Nanobody variants against a DUF3850 domain-containing protein

The target is a DUF3850 domain-containing protein, or possibly one domain of it: MFRLWGKIWKDNHLLKDTVICDDSEDTRTHKIFRGLESICYEMDLGNPIWLESTVRHFKKHGKARFYQDNFIEQIDFDYLEIQVIEEDDE

The starting binder is a nanobody (VHH) of 125 residues: QVQLQESGGGLVQPGSSLRLSCAASGFDIGKNHMHWVRQAPGKGPEWVSIIYAKRGSTNYATSVKGRFSISRDNPSKTLYLQMNSLRPEDSAVYYCARREPIEGPTRRGPLLIYRGQGTQVTVSS

In silico complex, binder last:
Amino acid sequence: MFRLWGKIWKDNHLLKDTVICDDSEDTRTHKIFRGLESICYEMDLGNPIWLESTVRHFKKHGKARFYQDNFIEQIDFDYLEIQVIEEDDE
Amino acid sequence: QVQLQESGGGLVQPGSSLRLSCAASGFDIGKNHMHWVRQAPGKGPEWVSIIYAKRGSTNYATSVKGRFSISRDNPSKTLYLQMNSLRPEDSAVYYCARREPIEGPTRRGPLLIYRGQGTQVTVSS
Repeated sequence: MFRLWGKIWKDNHLLKDTVICDDSEDTRTHKIFRGLESICYEMDLGNPIWLESTVRHFKKHGKARFYQDNFIEQIDFDYLEIQVIEEDDE
Repeated sequence: QVQLQESGGGLVQPGSSLRLSCAASGFDIGKNHMHWVRQAPGKGPEWVSIIYAKRGSTNYATSVKGRFSISRDNPSKTLYLQMNSLRPEDSAVYYCARREPIEGPTRRGPLLIYRGQGTQVTVSS
């Protein structure tokens, strides 16, 4: 089961979070993008833009952080973080 | 097919109010995050406001917060922007938009595509 954790942070305080699950037949990349879209819909956020730095950080650390520069709209928190917390079984 | 048509602009004095309308067809505005953006001559696009699909919550650029109000009427497929206390720096062509479905959103910059011609707002004494 693929599981993606979304967290909203401000001033080092976790404001809210959610976890999405995806047991479909699909690529890891598609599941990450679809999971992010679901998290944003649930949290009243537009789907953020992946910058080169966002992609690089995600590949290196398994976490992506989306700051004001990643959103079209103005946000009132410091960043949205996503993290893969469970991978698909082979 | 997606169509958007903006209206309600005009020439007004500073301090005036205007209400812009955006008629949408070809999609459900209640299931899409909807935006207002504006563009003044010789400048790049400036994001103005959003109304979110799920709960209809709203947010605004700092330059317009407290003066502008976004709303929608889902049955009539119409998005609105109420603009109060207008200033000369609000002069621009105003567009409504949604984020278009595109693959690979890994590039910088806005992902909004304008489908209408916009409506001109001019604030001048």

The site centres on two target loops, D44 to W50 and I72 to Q74, and a neighbouring helix bearing Y41 and E42. The binder's CDR2 faces the acidic target residues E42, D44 and E73. CDR1 and CDR3 meet the first loop, while the binder's framework W47 lies against the second. Numbering runs sequentially along each chain and follows no antibody scheme. All structures and effects on binding are computed, from a model's assessment of the predicted interface, rather than measured. Each round mutates the parent sequence, meaning the best design so far.

Round 1 tries Y52W in CDR2, where the tyrosine rests against target D44, L45 and E73 and hydrogen-bonds to E73. Under Y52W, predicted binding is far worse. The model cannot place the variant with confidence. The larger indole may fit poorly between the two loops, and it has no hydroxyl to offer the carboxylate.

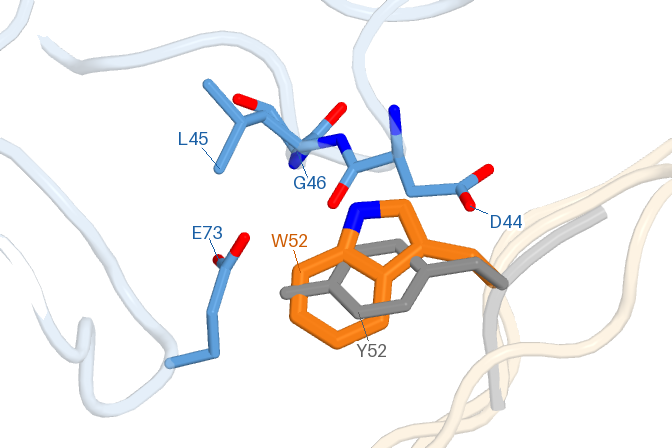
Y52W laid onto the earlier pose, with the old side chain gray, the new one orange, and target D44, L45, G46 and E73 blue. In every panel, a dashed line is a polar contact in that particular model; the text goes by what most predictions agree on, which may be fewer bonds.

Round 2 is Y52L/R99H, changing the same tyrosine along with a CDR3 arginine that contacts target N47 and hydrogen-bonds to its backbone. For this variant, we'd expect binding to be much weaker than the parent's. No reliable pose emerges. Leucine gives up the ring and hydroxyl, and histidine has less reach than arginine, but neither mutation can be blamed alone.

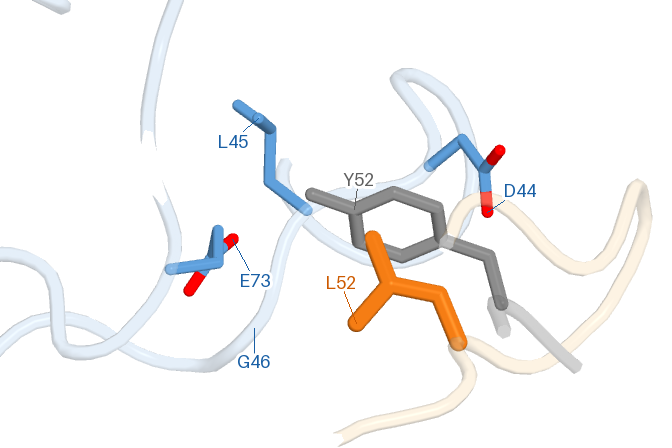
Y52L beside target D44, L45, G46 and E73.

Round 3 is H33N/E103G. In CDR1, H33 hydrogen-bonds to the backbone of target L45, while E103 in CDR3 has no lasting contact. This form of the binder is predicted to grip the target more tightly, and it becomes the parent sequence. Binder N33 keeps the backbone bond, G103 grazes target F33, and P105 now meets target T29. Binder Y52 and L112 stop packing against target E73 and I72 respectively, and binder T62 loses a backbone hydrogen bond to target Q74. Glycine may help by freeing CDR3 and removing a negative charge near an acidic surface, though the two mutations are not separated.

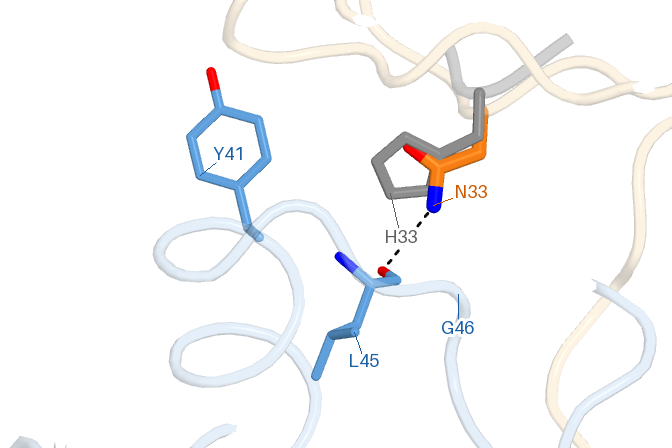
H33N with target Y41, L45 and G46.

Round 4 makes H35K, at a CDR1 histidine lying against target I72. The modelled grip of the H35K variant loosens sharply. Its placement is uncertain, but a flexible, charged lysine is plausibly a poor substitute for a compact ring next to a hydrophobic side chain.

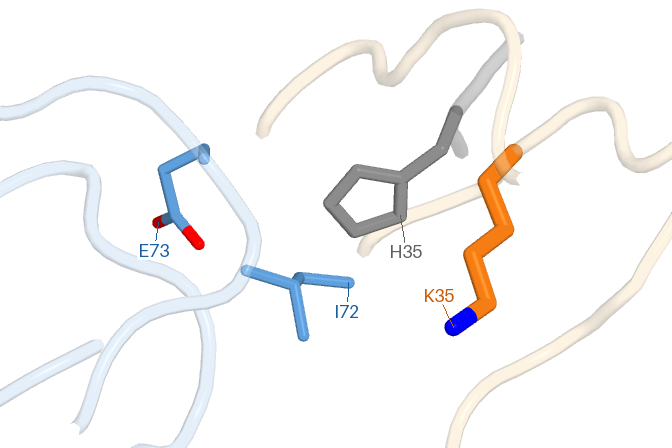
H35K near target I72 and E73.

Round 5 tests R55Y in CDR2. The arginine hydrogen-bonds to the backbone of target E42 and lies along target D44, forming a salt bridge with it. Under R55Y, computed binding is far worse. There is no dependable pose to inspect. A likely cause is the loss of positive charge at this acidic patch, since tyrosine cannot form a salt bridge.

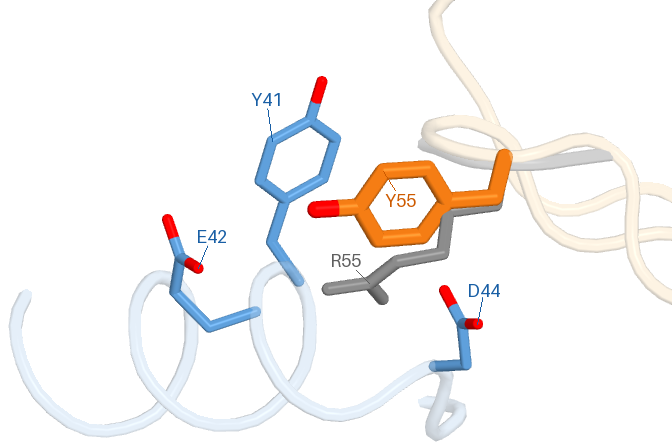
R55Y laid onto the earlier pose, with target Y41, E42 and D44.

Round 6 introduces I50R, at a CDR2 isoleucine that presses against target E73. For the I50R variant, we'd expect far weaker binding than the parent's. The model finds no convincing arrangement of the complex. Although arginine looks like a natural partner for glutamate, the position may have room only for a compact side chain.

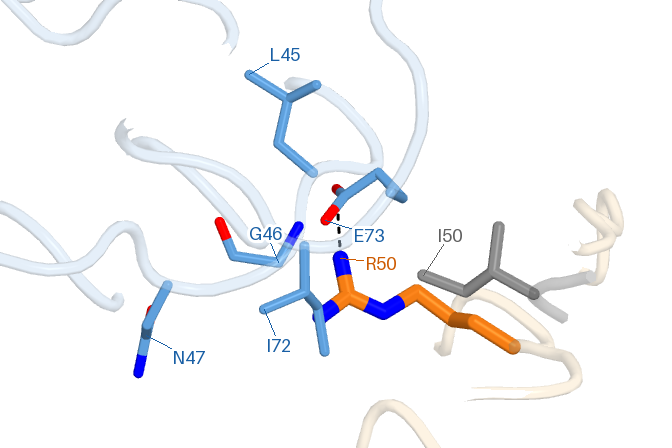
I50R among target L45, G46, N47, I72 and E73.

Round 7 makes T106Q in CDR3, where the parent's threonine only brushes target V55 and K59. The T106Q form is predicted to hold the target more tightly, and the mutation is carried forward. The glutamine has no persistent partner, and binder H35 loses its contact with target I72, so the contacts do not explain the gain.

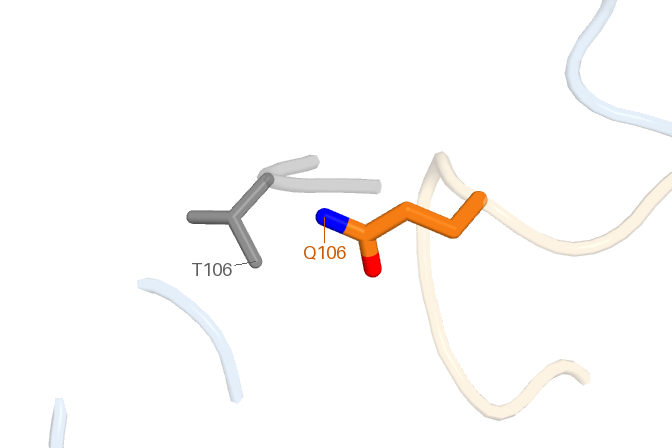
T106Q with the old binder laid onto the new pose and no target residue close enough to draw.

Round 8 tries N33D, at the CDR1 asparagine that hydrogen-bonds to the backbone of target L45. The variant's predicted grip loosens greatly. The pose shifts, and the aspartate bonds to the backbone of target N47 instead. Binder H35, Y52 and R55 pick up contacts with target I72, G46 and Y41 respectively, but binder K54 loses its packing against target Y41 and E42 and its salt bridge to E42. Since aspartate is about the size of asparagine, its negative charge is the likely problem.

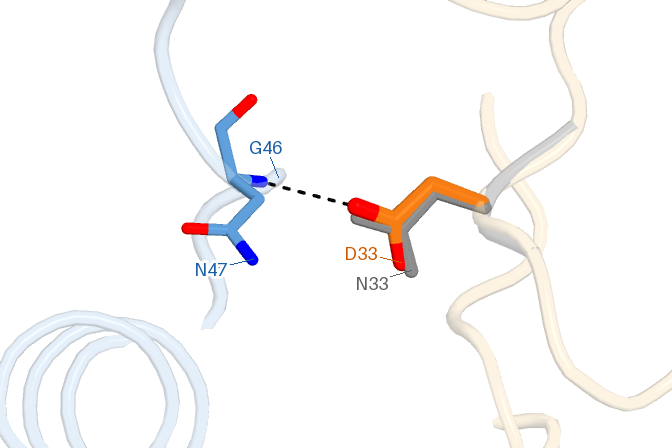
N33D with target G46 and N47, the old binder laid onto the new pose.

Round 9 is S57E, at a CDR2 serine hydrogen-bonded to target D44. Under S57E, binding is predicted to be much worse. The complex cannot be modelled with confidence. Replacing a small hydrogen-bond donor with a longer acid probably puts like charges side by side.

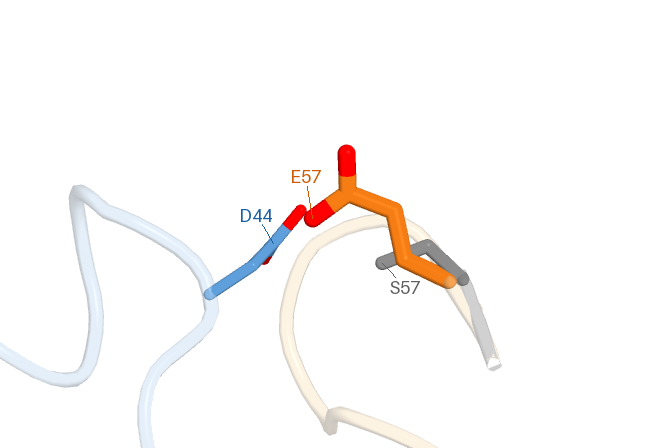
S57E laid onto the earlier pose, next to target D44.

Round 10 tests R55K/L111D. In the current parent, R55 forms salt bridges with target E42 and D44 and bonds to the E42 backbone, while L111 in CDR3 lightly touches target I72. For this variant, we'd expect weaker binding than the parent's. The lysine still lies against target D44, with a backbone hydrogen bond, but makes neither salt bridge and sits near the like charge of target K16. Binder H35 gains contacts with target I72 and E73, and binder I102 with target L36, while binder T62 loses its hydrogen bond to target Q74. The new aspartate has no stable partner. The missing salt bridges are a plausible cause, though this round alone cannot show that.

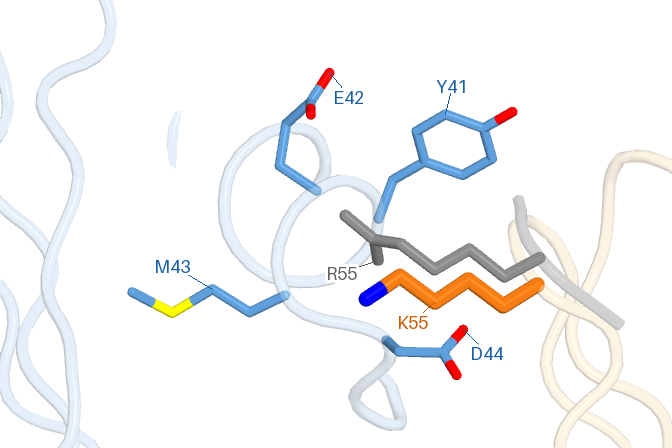
R55K, from the R55K/L111D variant, with target Y41, E42, M43 and D44.

Round 11 makes I50Y, again at the CDR2 isoleucine against target E73. The I50Y form is computed to grip far less tightly. No trustworthy pose results. Tyrosine and arginine differ in chemistry but are both larger than isoleucine, which suggests that space is limiting here.

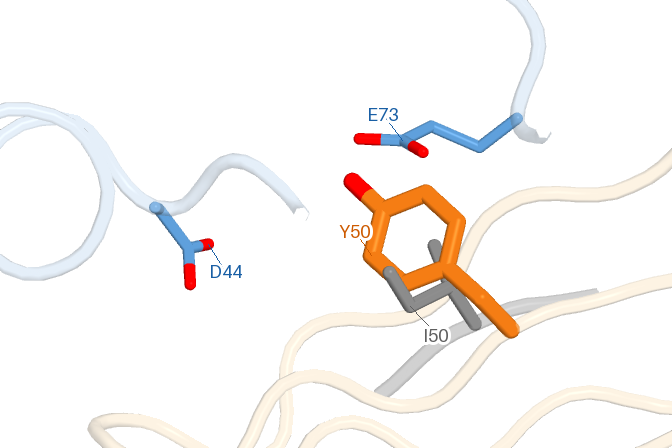
I50Y beside target D44 and E73.

Round 12 tries Y52S, at the CDR2 tyrosine that now rests on target D44 and L45. The expected grip of this variant loosens drastically. Its position on the target is unresolved. Serine retains a hydroxyl but lacks the ring's surface and reach, and taken with the tryptophan and leucine variants, this suggests that the site suits tyrosine's particular shape.

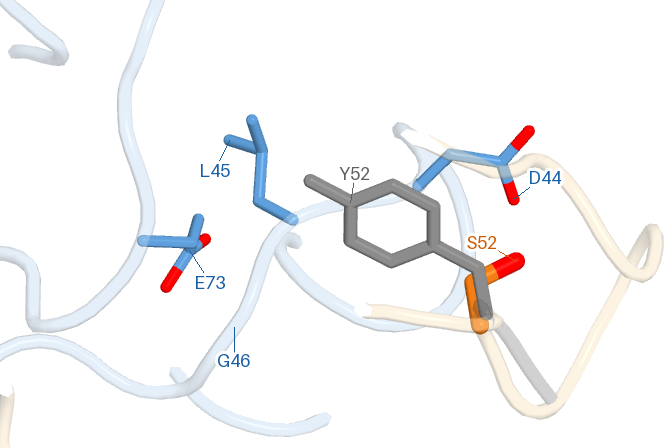
Y52S laid onto the earlier pose, with target D44, L45, G46 and E73.

Round 13 tests R55K alone, replacing the arginine that bridges target E42 and D44. Under R55K, predicted binding is far worse. The lysine keeps only the packing against target D44, and binder H35 regains target I72. Positive charge alone seems insufficient, probably because arginine's broad guanidinium group can engage several acceptors at once. The drop is larger than in round 10, so L111D appears to soften it, for reasons the contacts leave unclear.

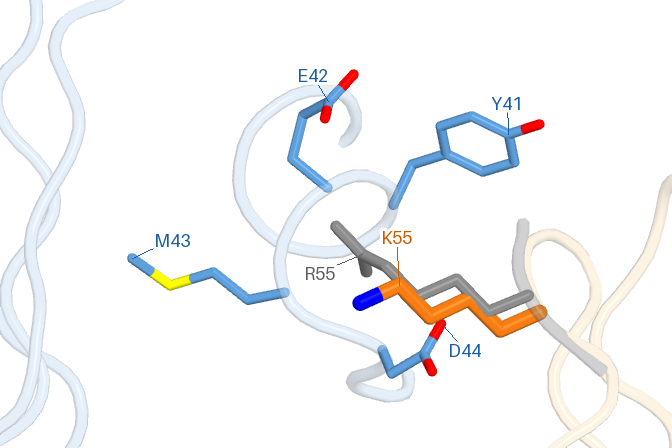
R55K alone, with target Y41, E42, M43 and D44.

Round 14 reverses a CDR3 charge with R99E. The arginine contacts target N47 and I72 and hydrogen-bonds to the N47 backbone. For the R99E variant, we'd expect stronger binding than the parent's, and it becomes the new parent sequence. The glutamate lies against target G46 and hydrogen-bonds to both the backbone and the side chain of N47. The gain may reflect this fit to the loop, or simply the removal of a long, positive side chain.

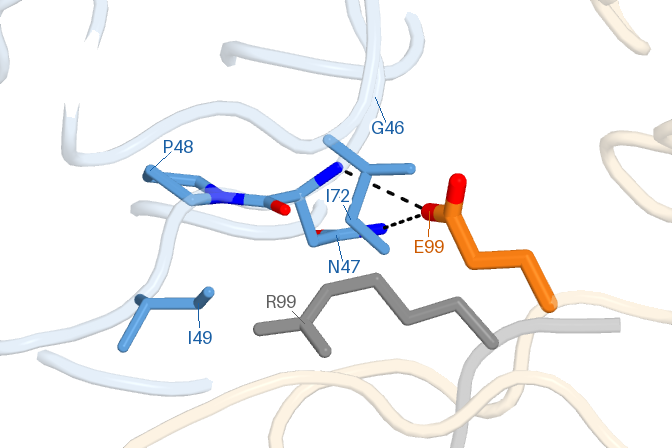
R99E among target G46, N47, P48, I49 and I72.

Round 15 makes I102V in CDR3, where the isoleucine nestles against target F33, L36 and N47. The I102V form is predicted to grip about as tightly, and the parent stays. Valine keeps only the contact with target F33, suggesting that the others add little.

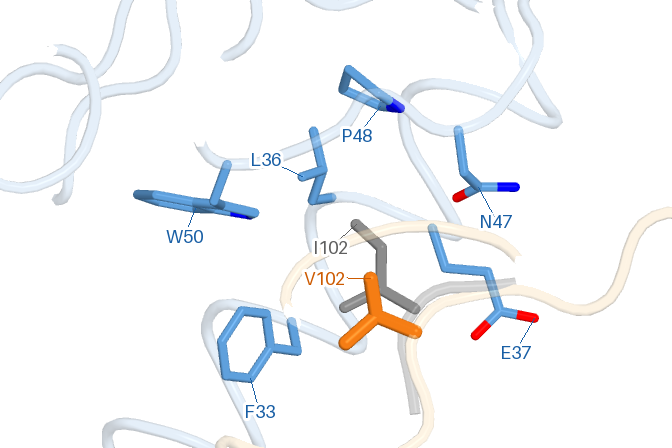
I102V with target F33, L36, E37, N47, P48 and W50.

Round 16 tries I102N, putting a polar residue in place of that same isoleucine against target F33, L36 and N47. The modelled grip neither tightens nor loosens appreciably, and the parent is kept. Asparagine touches target F33 and hydrogen-bonds to its backbone. A hydrophobic side chain is apparently not required here.

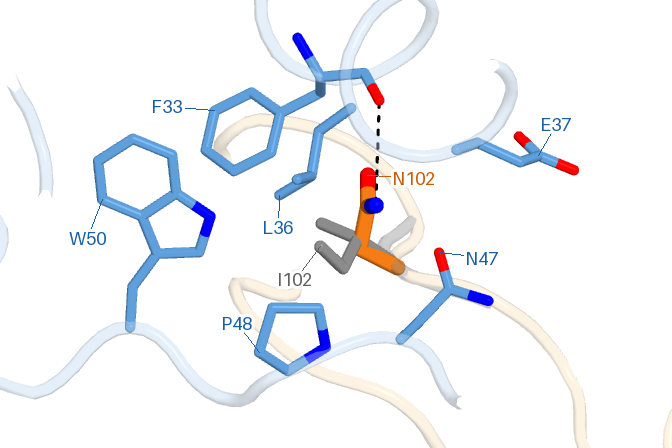
I102N with target F33, L36, E37, N47, P48 and W50.

Round 17 is N33H/E99F. Binder N33 bonds to the backbone of target L45, and binder E99 touches target G46 and bonds to N47. Under this pair, predicted binding is essentially unaffected, and neither mutation is kept. The pose shifts, with the histidine against target G46 and the phenylalanine against target I72, which binder L112 no longer touches. Binder Y52 gains a hydrogen bond to the backbone of target D44, and binder P101 meets target P48 and I49. These new contacts may offset the lost hydrogen bonds.

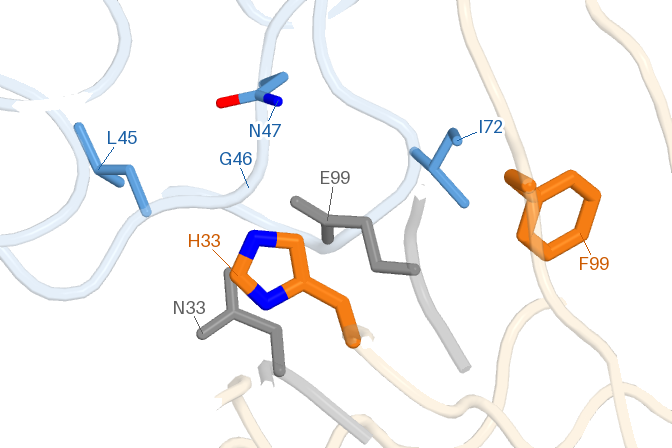
N33H/E99F with target L45, G46, N47 and I72.

Round 18 is E99L/I102S, replacing the glutamate at target G46 and N47 and the isoleucine at target F33, L36 and N47. For this variant, we'd expect binding on par with the parent's, so the parent remains. The pose shifts again, as the leucine takes over target I72 from binder L112 and the serine skims target W50. Binder P101 settles against target P48 and I49, and binder P105 against target I32. As in round 17, nonpolar packing seems able to stand in for the glutamate's polar contacts.

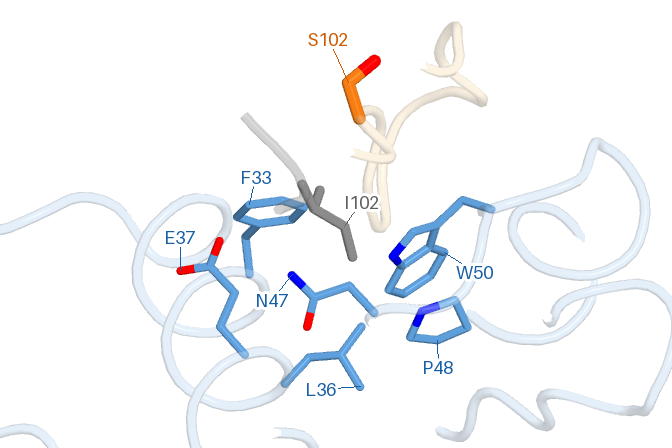
I102S with target F33, L36, E37, N47, P48 and W50.

The best design overall is H33N/R99E/E103G/T106Q, which has a confidently modelled interface and is predicted to bind far better than the start: QVQLQESGGGLVQPGSSLRLSCAASGFDIGKNNMHWVRQAPGKGPEWVSIIYAKRGSTNYATSVKGRFSISRDNPSKTLYLQMNSLRPEDSAVYYCAREEPIGGPQRRGPLLIYRGQGTQVTVSS

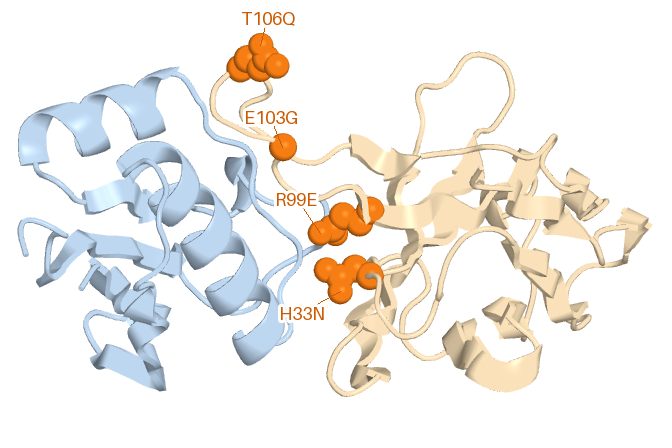
The whole final complex, with the target pale blue, the binder pale orange, and side chains that differ from the start as orange spheres.

The predictions favor a binder whose CDR2 closely matches the target's acidic residues. That means arginine at 55 to bridge target E42 and D44, tyrosine at 52 between the two loops, a compact isoleucine at 50 against target E73, and a small donor such as serine at 57 for target D44. Binder K54 adds a salt bridge to target E42, and binder W47 covers target I72 to Q74, though neither is tested by mutation. In CDR1, the predictions favor a neutral asparagine or histidine at 33 and histidine over lysine at 35.

CDR3 has more latitude. At binder position 99, glutamate bonded to target N47 is favored over arginine, while phenylalanine or leucine against target I72 does about as well in the pairs tried. Position 102 accepts nonpolar or small polar residues. Binder G103 and Q106 belong to the favored sequence without a clear contact role, and only Q106 is tested alone. The changes predicted to be worth avoiding are larger residues at binder position 50, acids at 33 or 57, lysine at 35, and replacement of Y52 or R55, even by residues as similar as tryptophan and lysine.